Biochemist: Which surface of the target does this antibody Fv cover? The target is a pentapeptide repeat-containing protein from Anaerolineae, or possibly one domain of it.

Target sequence: MQLTREEIIATIKLAHRNGEVPNLRQADLWWINLNETNLQGIDLSQAYLRRADLSRANLQGTLLTEADLSGANLSGANLRHAELSRADLHEADLRQADLRETDLRGVNLRRAKYNDATLWPANFEPDQMDTIYDSEPGYAFS

Starting Fv: VH: QVQLQQSDAELVKPGASVKISCKASGYIFIVYEMHWVKQKPEQGLEWIGYIFALRDKTKYNEKFKGKATLTADKSSSTAYMQLNSLTSEDSAVYFCKMEDLDYWGQGTTLTVSS VL: DIVMTQSQKFMSTSLGNRVSVTCKASQNVRKFLAWFQQKPGQSPKTLIYSASTRESGVPDRFTGSGSGTDFTLTINNVQSEDLAEYFCQQTYTYPYTFGGGTKLEIK

Computed backbone of the complex, before any changes:
């Protein structure tokens, strides 16, 4: 069963009202449009986010451990302090993403796109991860 | 409304410790970095570090390691900075600041005198 | 550490004029540059973040420009309440560092 954008926003509002970290563990979010959405601190561990549009989303502090983000648009996203260990980011678009302070241990970055505006954690070398450098901007505007 | 309310000015003797508080309201405290800044009139502004309370994660300017300790109480949405082994060089105004937004605490003046 | 240099410590101008406050980074900081205003006895106030984005409530007469190493805060139509010190700060890499400040005086 796939959640809608509206259901996700409602889940976040309820959790915040209760003073809790919003819980969307294992959520089915394939192809969902969450561009420019504030998703700070939510638990998306093991969520299915294949080809989701998360461009320019605020994902600071988000738990994404073992999430499937394959083919996701993360261009321009704020991922500071996100927990991405063992997440699948193959073919994701990370151009202009801010990945400072992230946990990227065991991440799959094969063919993920990045550019000079992408910010990586200290001592991280993306060109050793089978990534694609692409100097053009990642996110599209309508 | 976002507010950052800092504890009152302190007058202390050299060698003591002080703990400055910054109580946050009007936003979700634990998912933003809380930064601390030192200001001396002739030396300008210096970044001390931050705490990210959701993960109890801290980052320090190397200059302040051992001098400053940053902690937070999630239940009261309050950040703390403890300054140890005070000397006259620690006399300054100290600010807390929420990351990426225009919210600064009102400042806490610390005076270290013998 | 990235050194942020504001070469003009003092600037003097008249009401209605345009002034430009400059800030130079010792390394490329892309657009991770903020501008702050501090009036005497007050906390700093964020004017500009991401080099050119005005903070909410900041008048249009304040504009930020630049990227990389050279940044400018421009104040058009200077008002009496603009009497303050102006600081830049880079937020690209730790430790975050501030410029030395520029005091604007109004004659």
């Amino acid at each position: 069963m796939q959640l809608t954008r509206e259901e996700i926003i409602a889940t976040i509002k309820l959790a915040h009202r209760n003073g809790e970290v919003p819980n969307l563990r294992q959520a089915d979010l394939w192809w969902i449009n969450l561009n420019e959405t504030n998703l700070q601190g939510i638990d998306l561990s093991q969520a299915y986010l294949r080809r989701a549009d998360l461009s320019r989303a605020n994902l600071q502090g988000t738990l994404l451990t073992e999430a499937d983000l394959s083919g996701a648009n993360l261009s321009g996203a704020n991922l500071r302090h996100a927990e991405l260990s063992r997440a699948d980011l193959h073919e994701a678009d990370l151009r202009q993403a801010d990945l400072r302070e992230t946990d990227l241990r065991g991440v799959n970055l094969r063919r993920a796109k990045y550019n000079d505006a992408t910010l990586w954690p200290a001592n991280f070398e993306p060109d050793q991860m089978d990534t694609i450098y692409d100097s053009e901007p990642g996110y599209a505007f309508s | 409304q976002v507010q950052l309310q800092q504890s009152d000015a302190e007058l202390v003797k050299p060698g003591a410790s002080v703990k400055i508080s910054c109580k946050a309201s009007g936003y979700i405290f634990i998912v933003y970095e809380m930064h601390w800044v030192k200001q001396k009139p002739e030396q300008g502004l210096e970044w001390i570090g931050y705490i990210f309370a959701l993960r109890d994660k801290t980052k320090y300017n190397e200059k302040f390691k051992g001098k400053a300790t940053l902690t937070a109480d999630k239940s009261s949405s309050t950040a703390y900075m403890q300054l140890n082994s005070l000397t006259s060089e620690d006399s300054a105004v100290y600010f807390c600041k929420m990351e990426d937004l225009d919210y600064w605490g009102q400042g806490t003046t610390l005076t270290v005198s013998s | 550490d990235i050194v942020m240099t504001q070469s003009q410590k003092f600037m003097s101008t008249s009401l209605g004029n345009r002034v430009s406050v400059t800030c130079k980074a010792s390394q490329n900081v892309r657009k991770f540059l903020a501008w702050f205003q501090q009036k005497p006895g007050q906390s700093p106030k964020t004017l500009i973040y991401s080099a050119s984005t005005r903070e909410s409530g900041v008048p249009d007469r304040f504009t930020g420009s630049g990227s990389g190493t050279d940044f400018t805060l421009t104040i058009n139509n200077v008002q009496s309440e603009d009497l303050a010190e102006y600081f830049c700060q880079q937020t690209y890499t730790y430790p975050y560092t501030f410029g030395g400040g520029t005091k604007l005086e109004i004659k």

Structural biologist: Mostly a row of neighboring loops. The heavy chain covers the target's Gln40, Gln60, Gly61, Arg80, His81 and Glu83, plus helical His16. The light chain reaches Arg100, Asp116 and Leu119, and both chains meet Arg80 and Glu101. Numbering is sequential along each chain. All structures and binding outcomes here are predictions, with no experiment behind them.

Biochemist: What does heavy-chain L54E do?

Structural biologist: Predicted affinity decreases sharply. Leu54, in CDR-H2, rests against the target's Gly61, and with glutamate the complex cannot be placed reliably. A charge probably suits that spot poorly.

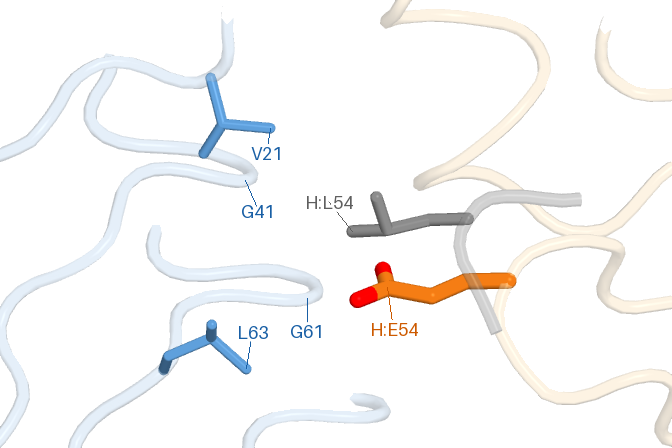
Heavy-chain L54E near the target's Gly61 and Leu63, with the old side chain gray, the new one orange and target residues blue. Throughout, dashed lines are the polar contacts of just the one model drawn; a bond that most other predictions lack is treated as absent in the text.

Biochemist: And heavy-chain Y50R, F52M and K59L together?

Structural biologist: That mutant is far less likely to bind, by the model. In CDR-H2, Tyr50 touches the target's His81 and hydrogen-bonds to Glu101, Phe52 covers Gln60, Gly61 and His81, and Lys59 grazes Glu101. No dependable structure emerges afterward. Losing the aromatic rings may matter, but the changes cannot be separated.

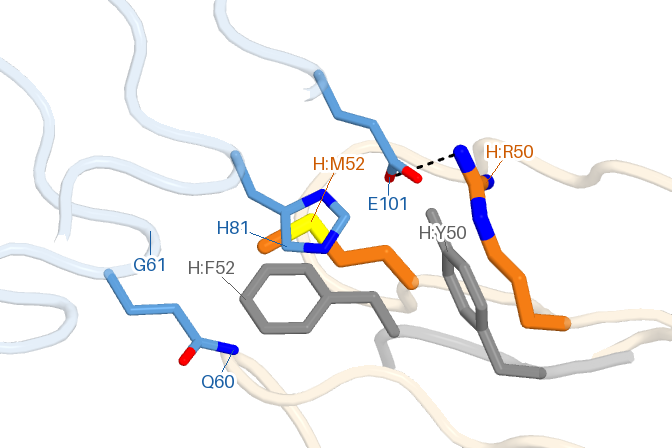
Heavy-chain F52M and Y50R with the target's Gln60, Gly61, His81 and Glu101.

Biochemist: What about heavy-chain D102G, in CDR-H3?

Structural biologist: It is predicted to strengthen binding, and becomes the best design so far. Neither residue contacts the target steadily. Light-chain Tyr94 gains a hydrogen bond to the target's Glu101, while heavy-chain Arg55 loses one to the His81 backbone. That exchange hardly explains it; perhaps glycine lets the loop settle differently.

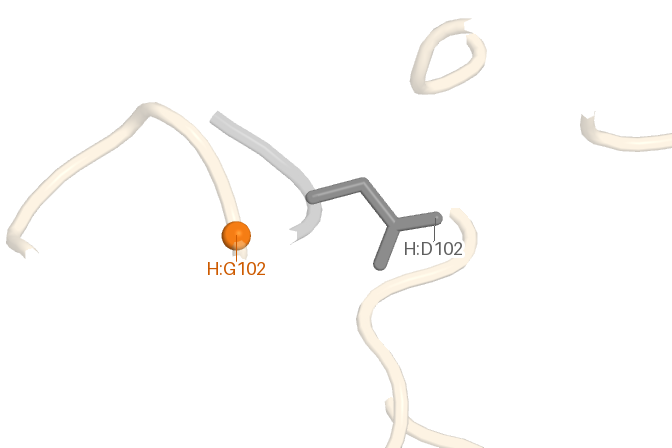
Heavy-chain D102G, with no target residue close enough to draw.

Biochemist: On that background, light-chain Y94R?

Structural biologist: Predicted affinity increases, so the change stays. Tyr94, in CDR-L3, touches and hydrogen-bonds to the target's Glu101; arginine forms a salt bridge instead. Heavy-chain Tyr50 gains a hydrogen bond to Glu101, and heavy-chain Lys57 gives up its salt bridge there. Arginine is plausibly well placed to pair with that acid.

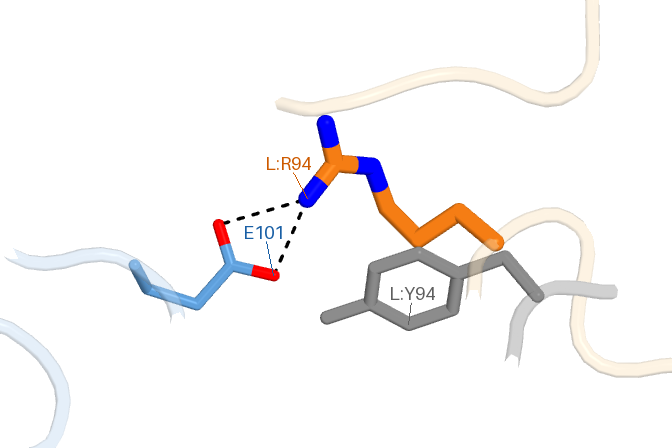
Light-chain Y94R beside the target's Glu101.

Biochemist: How does light-chain R30K fare?

Structural biologist: Predicted affinity is about the same, and Arg30 remains. Both basic side chains hydrogen-bond from CDR-L1 to the backbone of the target's Asp116. Lysine also touches Leu119, without evident benefit.

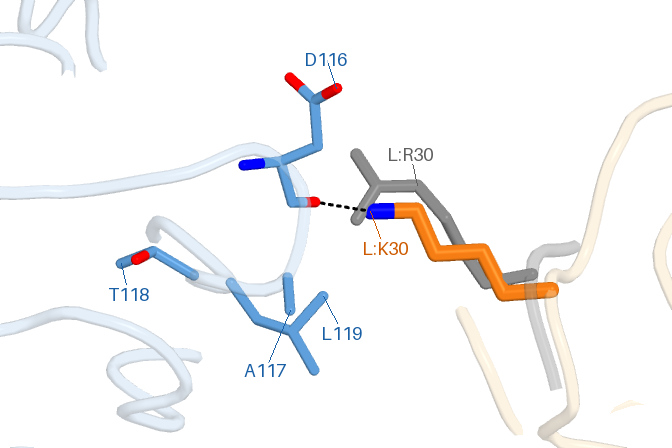
Light-chain R30K near the target's Asp116 and Leu119.

Biochemist: Nearby, light-chain F32V?

Structural biologist: The mutant is more likely to bind, by the model, and is now the best design so far. Phe32 lies against the target's Arg100 and Leu119; valine keeps only Leu119. Light-chain Tyr92 gains contact with Leu119 but loses its backbone hydrogen bond to Arg100, and light-chain Arg30 releases Asp116. Less bulk may let the loops fit better around the leucine.

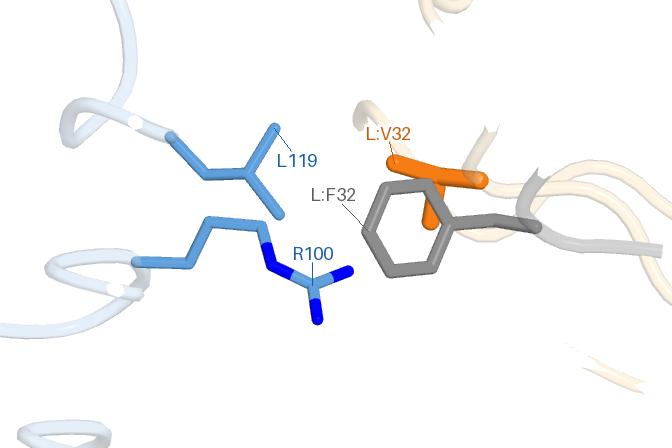
Light-chain F32V with the target's Arg100 and Leu119.

Biochemist: Take heavy-chain V31S and Y32S with light-chain V32D.

Structural biologist: Together they are predicted to weaken binding greatly. Heavy-chain Val31 and Tyr32, in CDR-H1, both lean on the target's Gln40. The serines lose that, although position 31 keeps its backbone hydrogen bond to Gln60. Light-chain Asp32 leaves Leu119, and light-chain Thr91 loses its backbone bond to Arg100. Short polar side chains seem to leave both ends of the site uncovered, though no single change can be blamed.

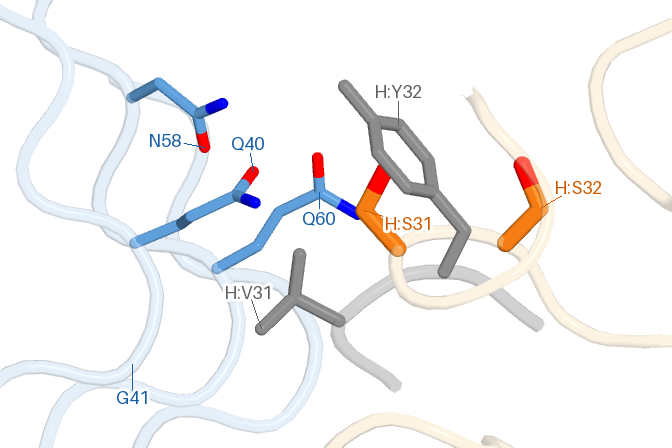
Heavy-chain V31S and Y32S near the target's Gln40 and Gln60.

Biochemist: What happens with heavy-chain I30T?

Structural biologist: It is predicted to be harmless but no help, so it is set aside. Neither side chain at this CDR-H1 position holds a steady contact with the target.

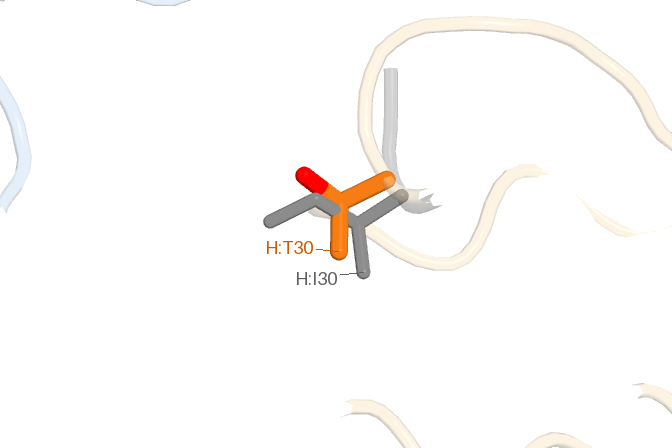
Heavy-chain I30T, with no target residue within drawing range.

Biochemist: And light-chain Y92F?

Structural biologist: Predicted affinity hardly moves, and tyrosine stays. Either ring sits against the target's Leu119, suggesting the hydroxyl is dispensable. Light-chain Arg30 regains its hydrogen bond to Asp116, with no overall gain.

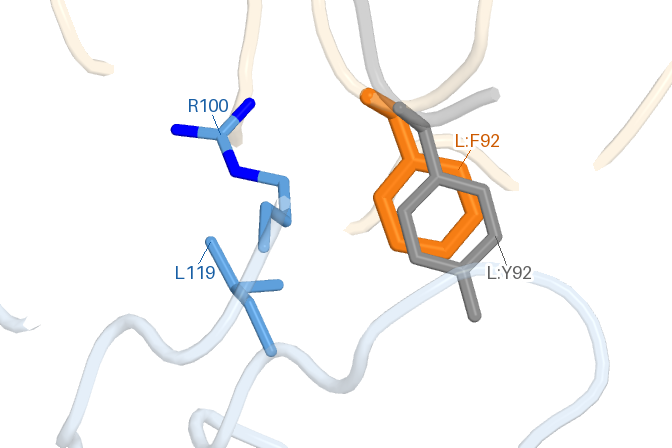
Light-chain Y92F beside the target's Arg100 and Leu119.

Biochemist: What does light-chain V32E do?

Structural biologist: By the model, the mutant is about equally likely to bind, so valine is retained. Glutamate keeps the contact with the target's Leu119 and adds a salt bridge to Arg100, while light-chain Tyr92 recovers its backbone bond to that arginine. But the new charge also sits close to the target's Asp98, so repulsion may cancel the attraction.

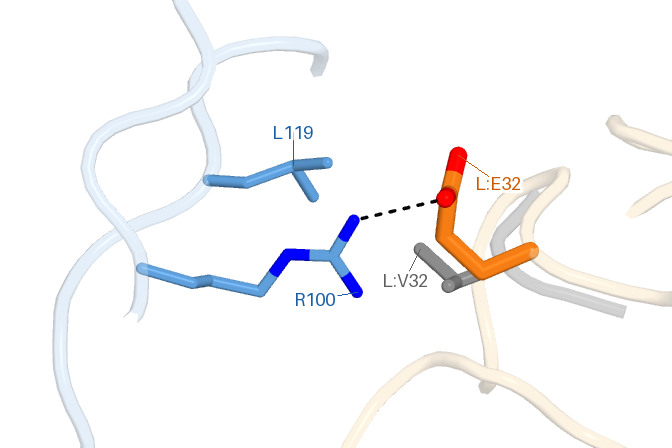
Light-chain V32E with the target's Arg100 and Leu119.

Biochemist: How about heavy-chain Y32N?

Structural biologist: It is predicted to leave binding much as it is, and is not adopted. The ring's contact with the target's Gln40 gives way to hydrogen bonds with Gln40 and Gln60, as suits amide partners. Among other shifts, heavy-chain Asp100 takes over Glu99's hydrogen bond to Gln60. It looks like an even trade.

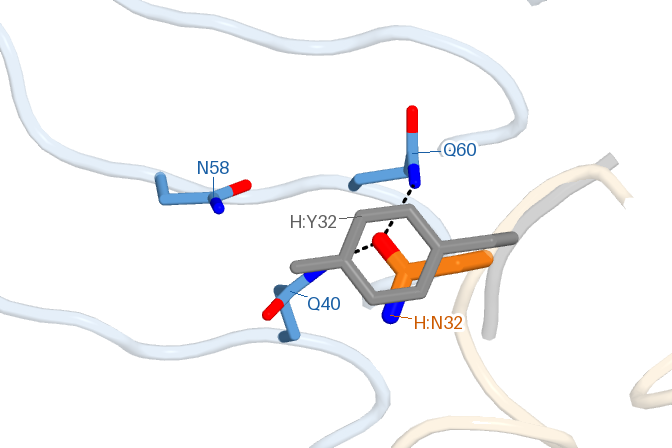
Heavy-chain Y32N near the target's Gln40, Asn58 and Gln60.

Biochemist: Heavy-chain F52R?

Structural biologist: Predicted affinity decreases steeply. Phenylalanine lies across the target's Gln60, Gly61 and His81, whereas arginine yields no trustworthy binding arrangement. Glycine leaves the backbone exposed, which probably suits a flat, nonpolar ring better than a flexible, charged chain.

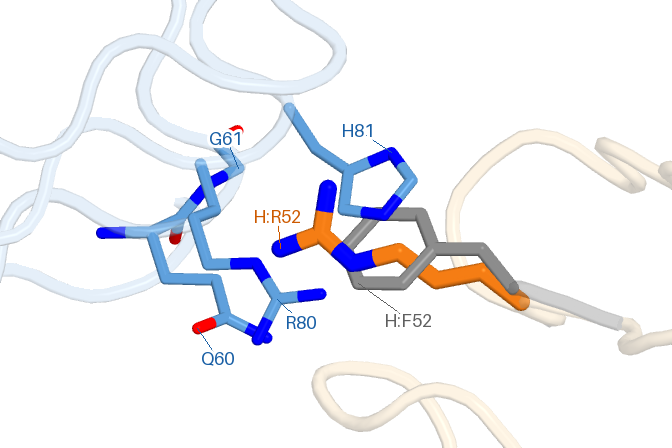
Heavy-chain F52R laid onto the earlier design's pose, with the target's Gln60, Gly61, Arg80 and His81.

Biochemist: What of heavy-chain V31Y, Y32T and F52Y combined?

Structural biologist: They are predicted to be harmful. Tyr31 spreads over the target's His16, Gln40 and Gly41, but lacks valine's backbone bond to Gln60. Thr32 only brushes Gln40 and Gln60. Tyr52 keeps Gly61 and His81 but loses Gln60, and heavy-chain Leu54 slips off Gly61. The poorer hold around Gln60 may be responsible, though this mutant cannot tell us which change matters.

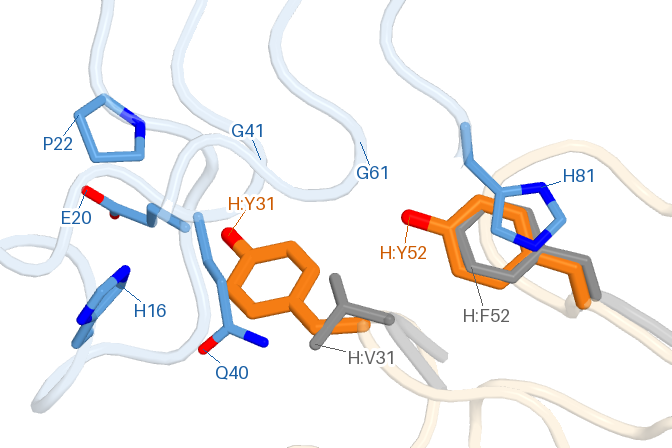
Heavy-chain V31Y and F52Y with the target's His16, Gln40, Gly41, Gly61 and His81.

Biochemist: And heavy-chain F52D?

Structural biologist: The model makes this mutant much less likely to bind, and cannot settle on a complex. Aspartate is presumably too short and polar to replace the ring over the target's Gln60, Gly61 and His81. Neither charge is tolerated here.

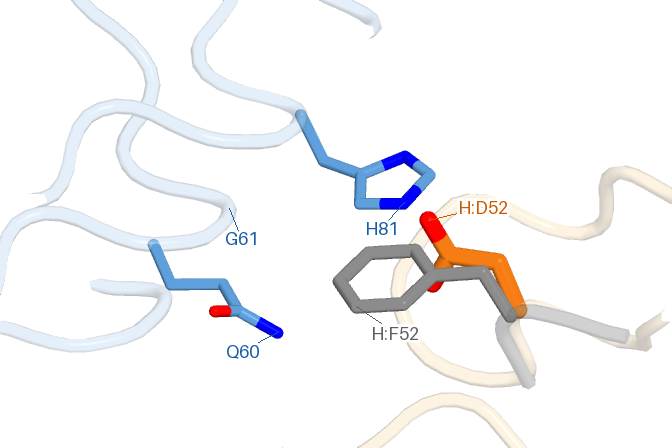
Heavy-chain F52D laid onto the earlier design's pose, beside the target's Gln60, Gly61 and His81.

Biochemist: What does heavy-chain F52Y do alone?

Structural biologist: It is predicted to weaken binding, though less than the charged replacements. The ring still meets the target's Gly61 and His81 but loses Gln60, and heavy-chain Arg55 loses its hydrogen bond to the His81 backbone. Even a hydroxyl seems to disturb the fit, which could account for the decline in the combination containing F52Y.

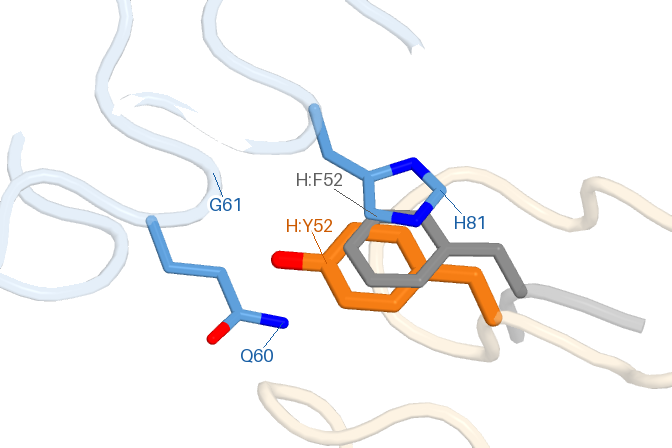
Heavy-chain F52Y with the target's Gln60, Gly61 and His81.

Biochemist: Now heavy-chain I30T and V31F with light-chain K31E?

Structural biologist: The set is predicted to be helpful, giving a new best design so far. Where valine touches the target's Gln40, Phe31 covers His16, Gln40 and Gly41 while keeping the backbone bond to Gln60. Positions 30 of the heavy chain and 31 of the light chain have no steady target contact, before or after. Light-chain Arg30 regains Asp116, while heavy-chain Tyr32 stops leaning on Gln40 and Arg55 loses its His81 backbone bond. The broader ring is a plausible cause, and I30T alone makes no predicted difference, but K31E may contribute.

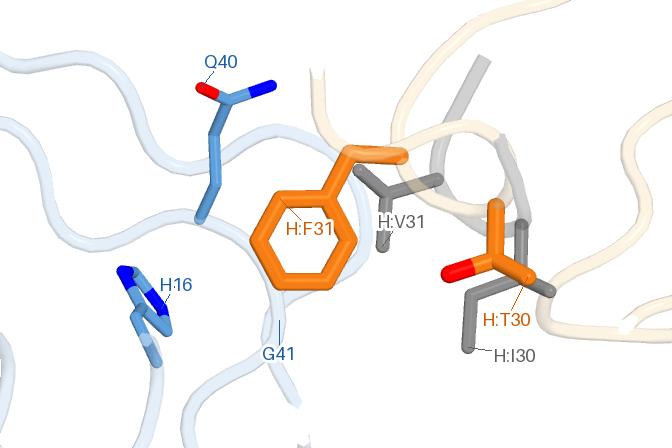
Heavy-chain V31F and I30T near the target's His16, Gln40 and Gly41.

Biochemist: And heavy-chain L54Y?

Structural biologist: Predicted affinity decreases greatly, so leucine stays. Tyrosine keeps leucine's contact with the target's Gly61, adds Val21 and Gly41, and hydrogen-bonds to the Gly41 backbone. Heavy-chain Tyr32 also leans on Gln40 again. These added contacts do not explain the loss; with the glutamate result, they suggest the site prefers a moderate, nonpolar side chain.

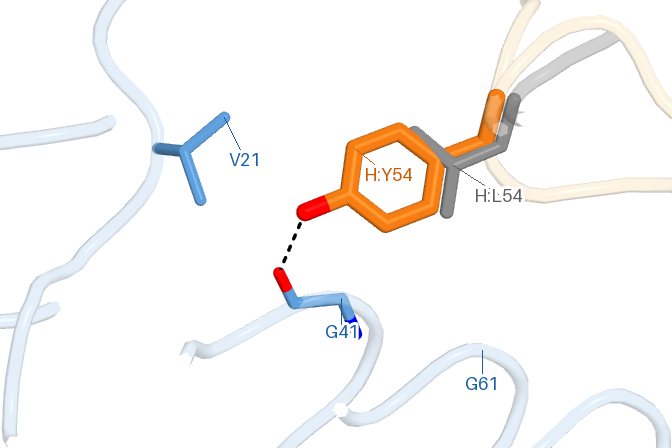
Heavy-chain L54Y with the target's Val21, Gly41 and Gly61.

Biochemist: Which design comes out best overall?

Structural biologist: The one carrying heavy-chain I30T, V31F and D102G with light-chain K31E, F32V and Y94R. It is far more likely to bind than the start, by the model, and its interface is confidently predicted.

Final Fv: VH: QVQLQQSDAELVKPGASVKISCKASGYIFTFYEMHWVKQKPEQGLEWIGYIFALRDKTKYNEKFKGKATLTADKSSSTAYMQLNSLTSEDSAVYFCKMEDLGYWGQGTTLTVSS VL: DIVMTQSQKFMSTSLGNRVSVTCKASQNVREVLAWFQQKPGQSPKTLIYSASTRESGVPDRFTGSGSGTDFTLTINNVQSEDLAEYFCQQTYTRPYTFGGGTKLEIK

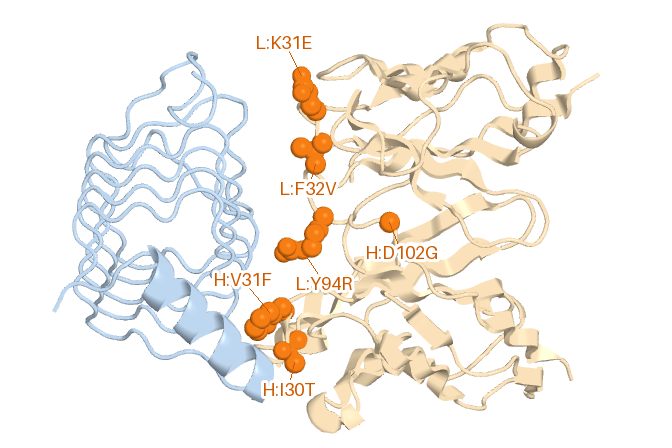
The whole final complex, with the target pale blue, the binder pale orange and side chains that differ from the start as orange spheres.

Biochemist: So what does this target want from a binder?

Structural biologist: The predictions favor nonpolar cover around its Gly61: phenylalanine at heavy-chain 52, also spanning Gln60 and His81, and leucine at 54. Phenylalanine at heavy-chain 31 appears to suit His16, Gln40 and Gly41, although it is never tested alone. Beside it, heavy-chain 32 accepts tyrosine or asparagine.

At the target's Glu101, they favor arginine at light-chain 94, supported by heavy-chain Tyr50. Heavy-chain Glu33 and Arg55 pair with the target's Arg80 and Glu83 in the final model, but are never varied. Around the target's Leu119, valine or glutamate at light-chain 32 is preferable to phenylalanine, and either ring serves at light-chain 92. Away from direct contact, glycine is favored over aspartate at heavy-chain 102.

The predictions argue against charge or a hydroxyl at heavy-chain 52, glutamate or tyrosine at 54, and putting short polar residues at heavy-chain 31 and 32 and light-chain 32 all at once. Extra contacts alone do not ensure higher predicted affinity.